User: The target is a 2'-5' RNA ligase family protein from a Bacillota bacterium.

Target sequence: MQRIKGSRWGMTKGQLYILRRRYPAVADFFLGITLPDEFAAEVENWRKRFAAPKTAPHITLIPPFSWSGTDQDLEEVISKSLEGISPFEIRAEGIGRFGRRVIYIDVELSQELLRVYQRVAAGLESRGVALEDRPYKPHITLATRLSPGEFSVYMEELGDYAPSETFPCQQVALFKMRVDGRKRQWQVIRQIAF

Starting nanobody, numbered sequentially: QVQLQESGGGLVQAGGSLRLSCAASGSIYSGYLMTWYRQAPGKQREWVATMDYMGETDYASSVEGRFTLSRDNAKNTVYLQMNSLKPEDTAVYYCNLAQGDGDYWGQGTQVTVSS

Modelled complex:
């Protein structure tokens, strides 16, 4: 920090820290779909074994992006994007992988889920958010950043596990990155219904 | 089909900096894992850093604090900012993308750090 010791800017590190905590800054968000409690608990039991993602069980809809407006403005953009969407069912079935590095529960990309993704992506892009332009492949991560040995162990422990869940989707969850001391974690700050 | 192209390698003095890019093209899913590896002559390929589609990063202890991953979501590109370079960092750097059943590799970019 520049010369803080009483010269023209006058602020100590403590005062600057307090000021930053009171004024909003650009923050990171993502959009997801949360799971029903019993299914989430099932997923979490597998995830807790090893190599779990840091984020709670979910289906990612829009991966992390930065937003400099208010949280309320972001919520309104998403809510507007979802106007006219009716509740639909999500089907999570089977085990998939990214190479030998990630293991997940597969999620069917229905026309309804695709529409939600496309609508929200377009809404965010209309407000200047830069998003990846790629095919949407929904999934629920069980294990990530696996070594080849870890991958083999995890697959062996899964054995014949064959998840098959169908549940209603009638809202999207807005996650905000929270920093509390040294800890960084995603926290659901809104559920946006449709 | 995924195609990866590394760039940004070159010759640099010890203590210097380089920024590597890994540009991805083709059918890249919304869920993936991007990894940088490096290989010096006569040595095994070693893991350097990993970034997932959620932006979570992890680094080898030999580079932590000196190398930083970032990405440009609009360009399907991951960057490796390499600072405080050492002769031991001399290697061909490869990027790797894991998605679906596939494991894809670029052709590599040479980084040479002279003392």
């Amino acid at each position: 920090m520049q010369r803080i010791k009483g010269s023209r800017w006058g602020m100590t590190k403590g005062q600057l820290y307090i000021l930053r905590r009171r004024y909003p800054a650009v923050a990171d968000f993502f959009l997801g779909i949360t799971l029903p409690d019993e299914f989430a608990a099932e997923v979490e039991n597998w995830r807790k074994r090893f190599a779990a993602p840091k984020t709670a069980p979910h289906i990612t809809l829009i991966p992390p992006f930065s937003w400099s407006g208010t949280d309320q403005d972001l919520e309104e953009v998403i809510s507007k994007s979802l106007e006219g969407i009716s509740p639909f069912e999500i089907r999570a079935e089977g085990i998939g992988r990214f190479g030998r590095r990630v293991i997940y529960i597969d999620v069917e990309l229905s026309q309804e889920l695709l529409r939600v993704y496309q609508r929200v992506a377009a809404g965010l892009e209309s407000r200047g958010v830069a998003l990846e332009d790629r095919p949407y492949k929904p999934h629920i991560t069980l294990a990530t950043r696996l070594s080849p040995g870890e991958f083999s162990v995890y697959m062996e422990e899964l054995g014949d596990y064959a998840p098959s869940e169908t549940f209603p989707c009638q809202q999207v969850a807005l996650f905000k990155m929270r920093v509390d001391g040294r800890k960084r974690q995603w926290q659901v700050i809104r559920q946006i219904a449709f | 089909q995924v195609q990866l192209q590394e760039s940004g390698g070159g010759l640099v003095q010890a203590g210097g900096s380089l920024r590597l890019s890994c540009a991805a093209s083709g059918s890249i899913y919304s869920g993936y894992l991007m990894t940088w590896y490096r290989q010096a002559p006569g040595k095994q390929r070693e893991w350097v850093a990993t970034m997932d589609y959620m932006g979570e990063t992890d680094y080898a202890s030999s580079v932590e604090g000196r190398f930083t991953l970032s990405r440009d979501n609009a360009k399907n590109t991951v960057y490796l900012q390499m600072n405080s370079l050492k002769p031991e960092d001399t290697a061909v750097y490869y990027c790797n993308l894991a998605q679906g059943d596939g494991d894809y590799w670029g052709q590599g970019t040479q980084v040479t750090v002279s003392s």

All structures and binding outcomes here are computer predictions rather than measurements.

Judge the L33A variant: does predicted binding to the target drop?

Expert: Yes, it drops sharply. The binder's Leu33, in CDR1, rests against the target's Arg101, Val102 and Arg145. With alanine, no reliable placement emerges, perhaps because a methyl group cannot reach valine and the nonpolar arginine stems. The starting design remains the template, the best design so far and the base for each substitution.

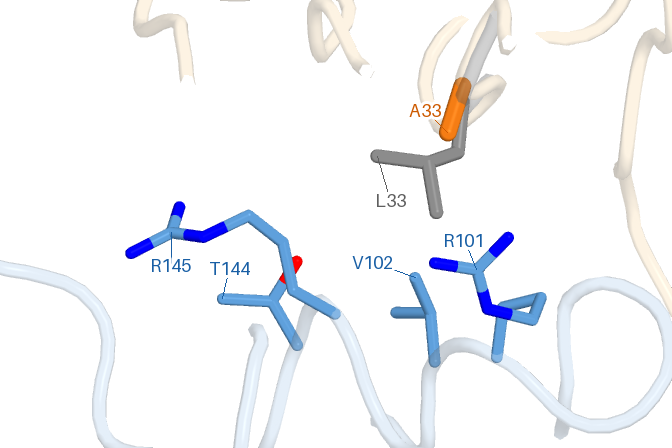
L33A overlaid on the earlier pose near target Arg101, Val102 and Arg145, with the old side chain gray, the new one orange and target residues blue. The close-ups each come from a single predicted structure, whose polar contacts are dashed; the text counts only contacts that most of the models share.

User: If D52N were the only difference from the template, would predicted binding remain the same?

Expert: No, it would decrease greatly. Asp52 in CDR2 only grazes the target's Thr144 and Arg145, yet the asparagine variant has no dependable pose. The two side chains are similar in shape, which suggests that negative charge matters beside that arginine.

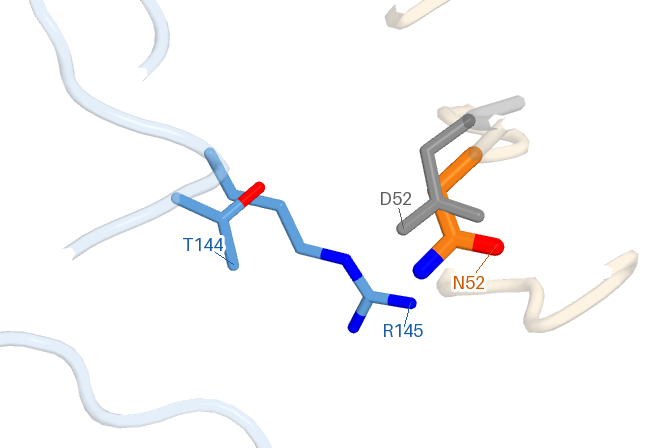
D52N beside target Thr144 and Arg145.

User: Is the L33F and Y53M variant predicted to be worse at binding than the template?

Expert: Yes, it is worse, and its placement is uncertain. Phenylalanine brings a rigid ring to Leu33's spot, while methionine removes the CDR2 tyrosine that touches the target's Thr60 and hydrogen-bonds to His139. Either could be responsible.

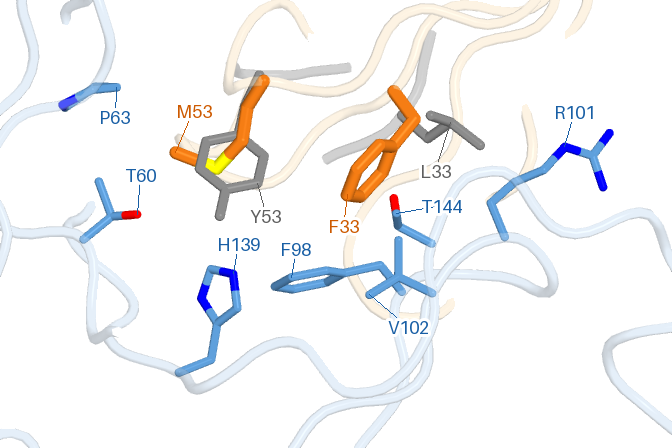
L33F and Y53M near target Thr60, Arg101, Val102 and His139.

User: Judge the G31Y variant: does predicted binding drop?

Expert: No, it climbs. Gly31 in CDR1 hardly reaches the target's Phe98 and His139, whereas tyrosine lies against Phe98, probably supplying useful aromatic packing. The binder's Tyr29 and Ser30 give up some contacts, but its Asp52 settles against Arg145 and its Glu56 hydrogen-bonds to the target backbone at Lys54 and Thr55. This becomes the template.

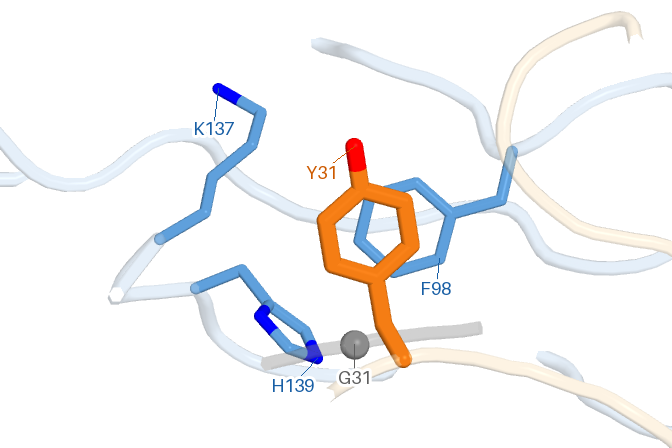
G31Y beside target Phe98, Lys137 and His139.

User: If L33E and G100S were the only differences from the template, would predicted binding remain the same?

Expert: No, it would fall steeply, and the binder sits differently. Glu33 keeps contact with the target's Arg101 but loses Arg145. In CDR3, Gly100's backbone hydrogen bond to the target's Gly99 disappears, and serine merely brushes Arg97. Nearby arginines do not seem to guarantee that an acid helps, though the two effects cannot be separated.

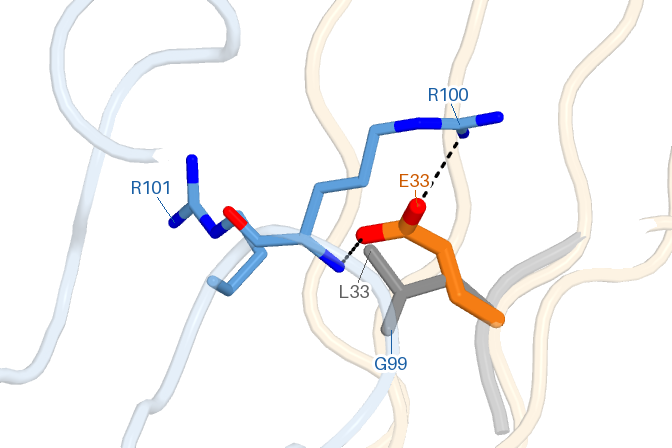
L33E near target Gly99, Arg100 and Arg101, with the old binder overlaid on the new pose.

User: Is the T50L and D52G variant predicted to bind worse than the template?

Expert: Yes, much worse, with no trustworthy pose. Both CDR2 residues touch the target's Arg145 in the template, where Asp52 now forms a salt bridge with it. Losing that charge fits the D52N result, but the bulkier leucine may also contribute.

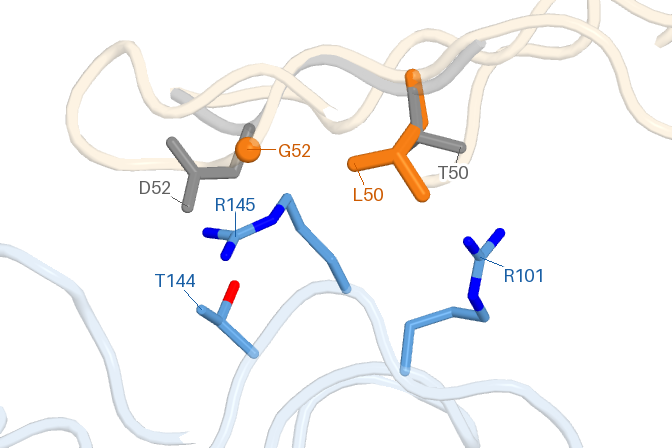
T50L and D52G overlaid on the earlier pose near target Arg101, Thr144 and Arg145.

User: Judge the I28G variant: does predicted binding drop?

Expert: Yes, it drops heavily, and the complex cannot be modelled with confidence. Ile28 in CDR1 only skims the target's Arg134, so its contacts do not explain the loss. It may instead help shape the loop.

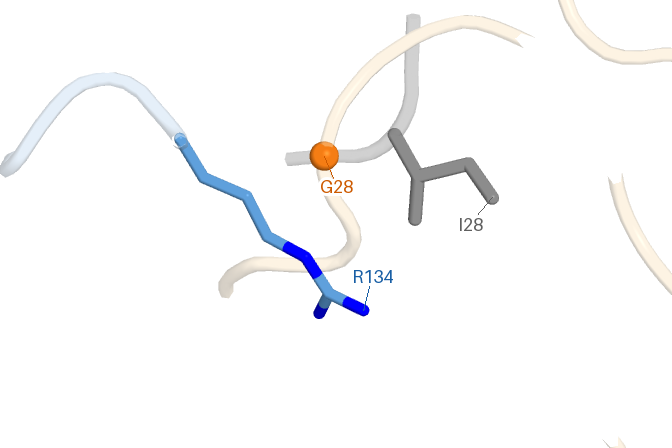
I28G overlaid on the earlier pose beside target Arg134.

User: If I28R were the only difference from the template, would predicted binding remain the same?

Expert: No, it would decrease substantially. Arginine trades a faint contact with the target's Arg134 for an equally faint one with Asp133. Again the contacts say little, though both replacements fit the idea that CDR1 needs a hydrophobic residue here.

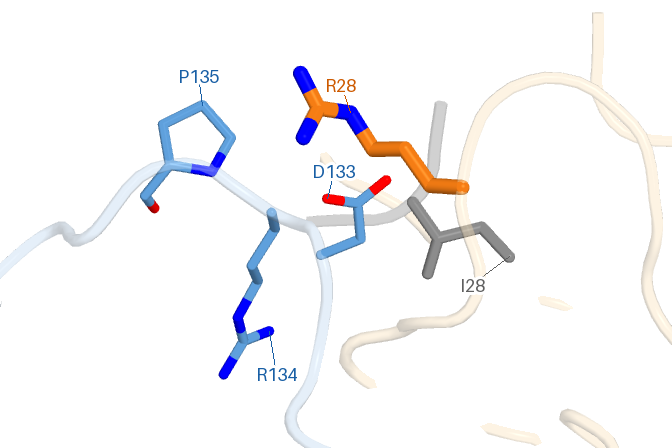
I28R near target Asp133, Arg134 and Pro135.

User: Is the L33V variant predicted to bind worse than the template?

Expert: Yes, far worse. Leu33 leans on the target's Arg101 and Arg145, while the valine variant finds no convincing placement. Valine is hydrophobic but shorter, so, as with alanine, reach may be the problem.

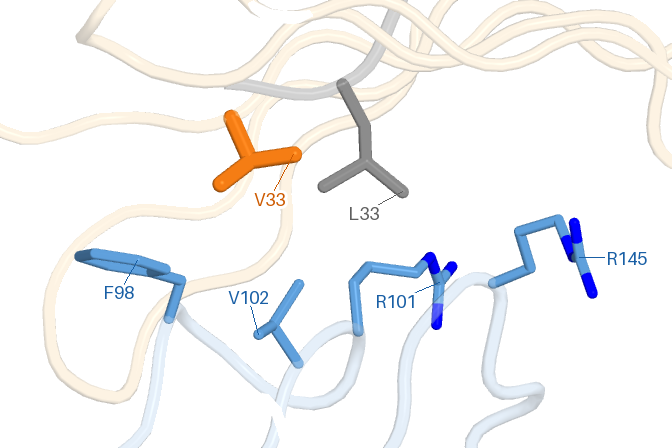
L33V near target Arg101, Val102 and Arg145.

User: Judge the T57D variant: does predicted binding drop?

Expert: No, it rises. Thr57 in CDR2 hydrogen-bonds through its backbone to the target's Lys54. Aspartate keeps that bond and adds a salt bridge to the same lysine, the likely source of the gain. The binder's Tyr31 also meets His139. The template now carries G31Y and T57D.

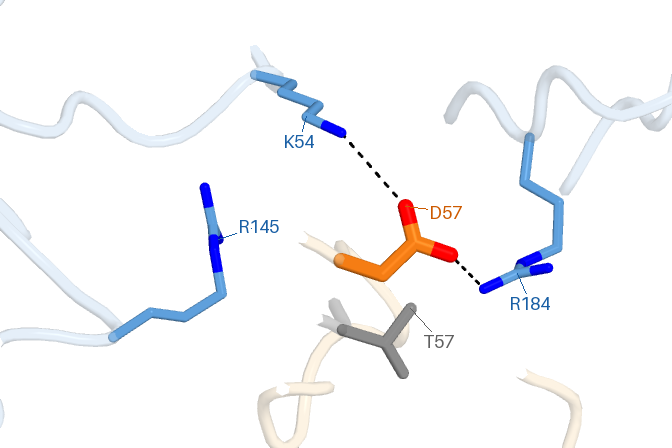
T57D near target Lys54, Arg145 and Arg184.

User: If Y31N were the only difference from the template, would predicted binding remain the same?

Expert: No, it would be much weaker. Tyr31 spans the target's Phe98 and His139, whereas asparagine reaches only Phe98. A new salt bridge from the binder's Asp58 to Lys54 does not compensate. Together with G31Y, this suggests that a large ring suits the site.

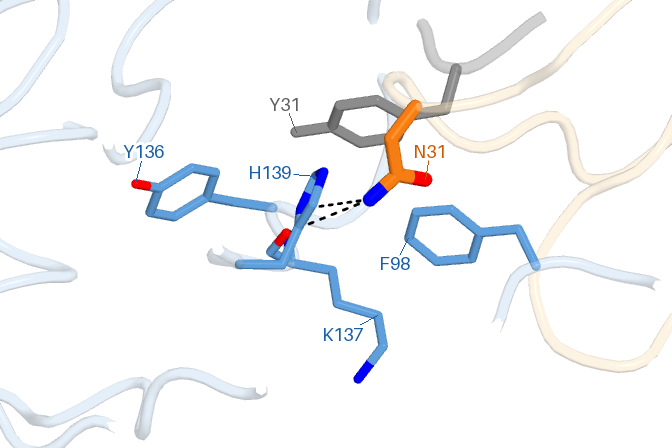
Y31N near target Phe98, Lys137 and His139.

User: Is the L33I and G55L variant predicted to bind worse than the template?

Expert: No, it is better. Ile33 keeps the target's Arg101 and exchanges Arg145 for Val102. In CDR2, Gly55 scarcely meets Arg184, but leucine nestles against Asp28, Pro64 and Trp186 and makes a backbone hydrogen bond to Arg184. The binder's Tyr53 and Met54 gain packing too. Covering proline and tryptophan with leucine is a plausible benefit, but neither substitution is tested alone. Both enter the template.

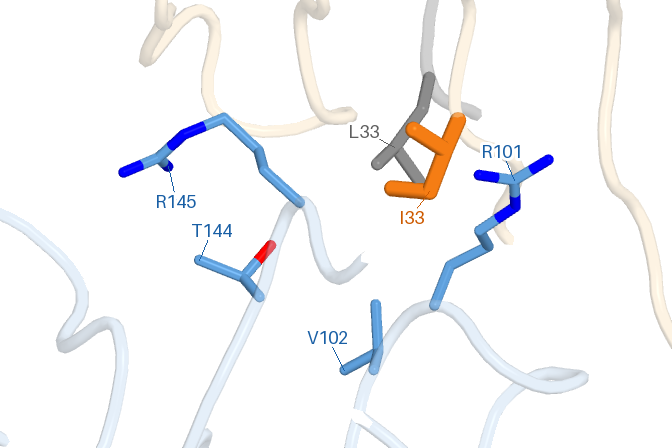
L33I near target Arg101, Val102 and Arg145.

User: Judge the Y53I and D101L variant: does predicted binding drop?

Expert: Yes, it drops a long way, leaving no credible pose. Tyr53 sits against the target's Phe98 and hydrogen-bonds to His139, while the binder's Asp101, in CDR3, forms a salt bridge with Arg97. Aliphatic side chains can supply neither polar link, so either loss may matter.

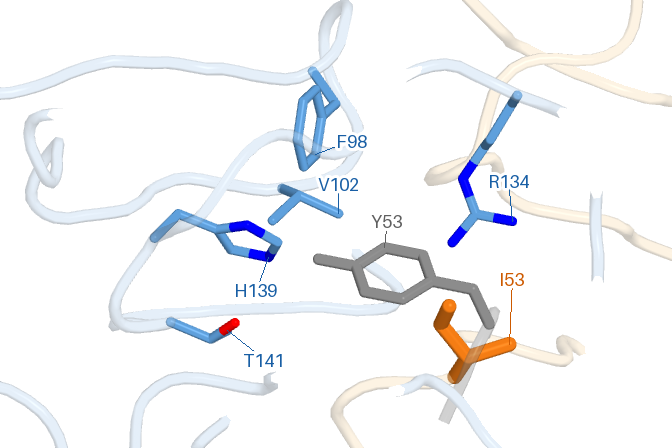
Y53I overlaid on the earlier pose near target Phe98, His139 and Thr141.

User: If E56F were the only difference from the template, would predicted binding remain the same?

Expert: No, it would decrease sharply. Glu56 in CDR2 hydrogen-bonds to the target's Lys54 and Thr55 and forms a salt bridge with Arg145. Phenylalanine touches Lys54, Arg184 and Trp186 but makes none of those bonds, and the binder's Asp57 loses its backbone bond to Lys54. Extra packing and new hydrogen bonds elsewhere apparently cannot replace this polar network.

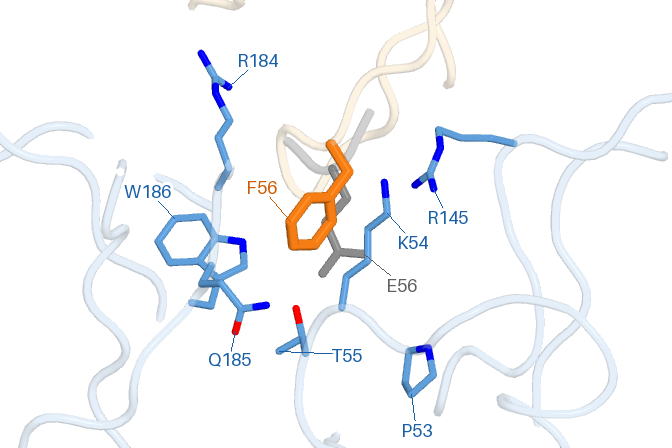
E56F near target Lys54, Thr55, Arg145 and Trp186.

User: Is the Y29F and S30G variant predicted to bind worse than the template?

Expert: No, it is about equivalent, so the template is unchanged. Either ring at CDR1 position 29 only grazes the target's Arg134 and Pro135. Ser30 makes little contact, while glycine forms a backbone hydrogen bond to Arg134. The binder's Tyr31 gains a bond to Pro135, but its Asp101 loses the Arg97 salt bridge, so gains and losses may cancel.

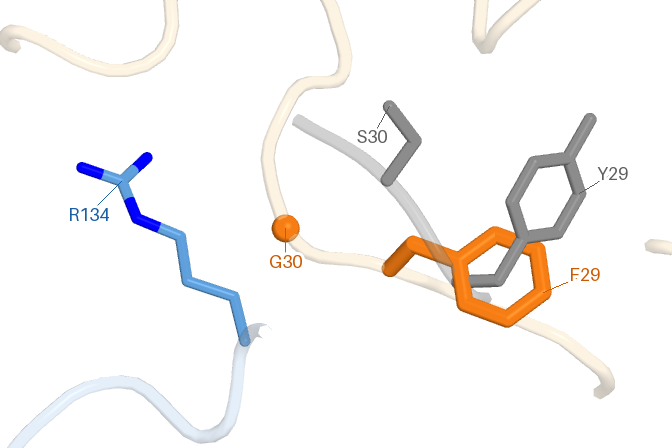
Y29F and S30G beside target Arg134, with the old binder overlaid on the new pose.

User: Judge the E56D and G100F variant: does predicted binding drop?

Expert: Yes, it drops. Asp56 retains the salt bridge to the target's Arg145 but lacks glutamate's hydrogen bonds to Lys54 and Thr55, and the binder's Asp57 loses its Lys54 salt bridge. Phe100 reaches the target's Phe98, Tyr104 and Lys137, where glycine made little contact. The shorter acid may be the cause, although the ring could share the blame.

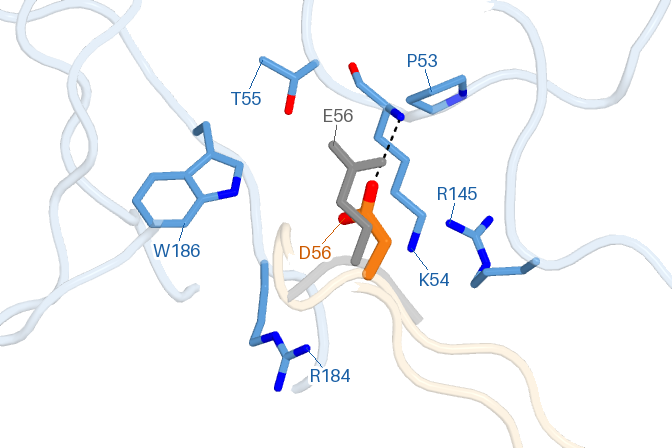
E56D near target Lys54, Thr55 and Arg145.

User: If S30G and T50I were the only differences from the template, would predicted binding remain the same?

Expert: No, it would fall markedly, with the binder repositioned. Position 30 remains peripheral, and Ile50 touches the target's Arg145 as threonine does. However, Tyr31 loses its hold on the target's Arg134 and the Lys137 backbone, and Tyr53 leaves Phe98. Since S30G is tolerated alongside Y29F, suspicion falls on T50I, without proof.

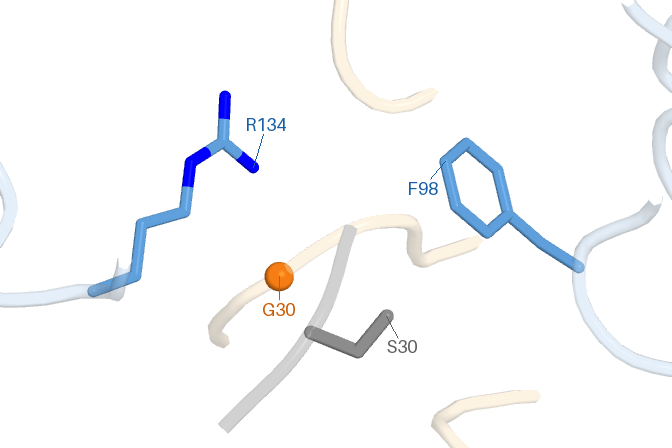
S30G near target Phe98 and Arg134.

User: Is the M54F variant predicted to bind worse than the template?

Expert: Yes, considerably worse. Met54 in CDR2 fits against the target's Phe30, Thr60 and Pro64, with a backbone hydrogen bond to Trp186. Phenylalanine keeps all this and adds packing with His58 and Trp186, but the binder's Tyr31 loses Phe98 and Lys137. The rigid ring may fill its own site at the expense of CDR1's fit.

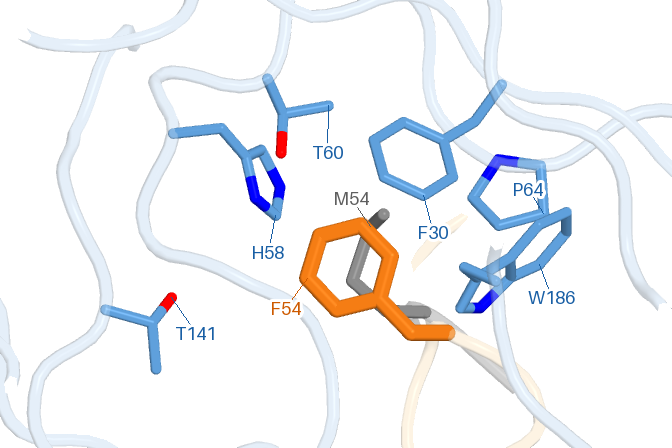
M54F near target Phe30, His58, Thr60, Pro64 and Trp186.

User: Which design comes out best overall?

Expert: The template carrying G31Y, L33I, G55L and T57D. It is predicted to bind far better than the starting nanobody, with a confidently modelled interface.

Its sequence: QVQLQESGGGLVQAGGSLRLSCAASGSIYSYYIMTWYRQAPGKQREWVATMDYMLEDDYASSVEGRFTLSRDNAKNTVYLQMNSLKPEDTAVYYCNLAQGDGDYWGQGTQVTVSS

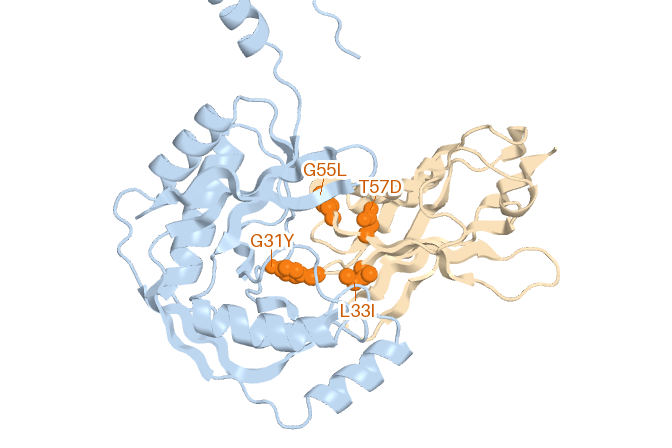
The whole final complex, with the target pale blue, the binder pale orange and side chains that differ from the start as orange spheres.

User: What does this target want from a binder?

Expert: The predictions favor acids facing its basic residues, alongside closely fitted aromatic and aliphatic side chains, mostly in CDR1 and CDR2.

The binder's Asp52, Glu56 and Asp58 pair with the target's Arg145, with glutamate also reaching Lys54 and Thr55, while Asp57 pairs with Lys54 and Arg184. In CDR3, Asp101 and Asp103 meet the target's Arg97 and Arg101, though neither is tested alone.

Tyrosines at binder positions 31 and 53 cover the target's Phe98 and His139. Position 33 appears to need leucine or isoleucine against Arg101 and Val102. Flexible Met54 suits the target's Phe30, Thr60 and Pro64, and Leu55 covers Pro64 and Trp186.

The predictions argue against removing the charge at binder positions 52 or 56, shrinking 31 or 33, putting phenylalanine at 54, or replacing Ile28 with glycine or arginine. Enlarging Thr50 is suspect too, on evidence from paired substitutions only. Added contacts are not favored when they come at the cost of the polar network or Tyr31's fit.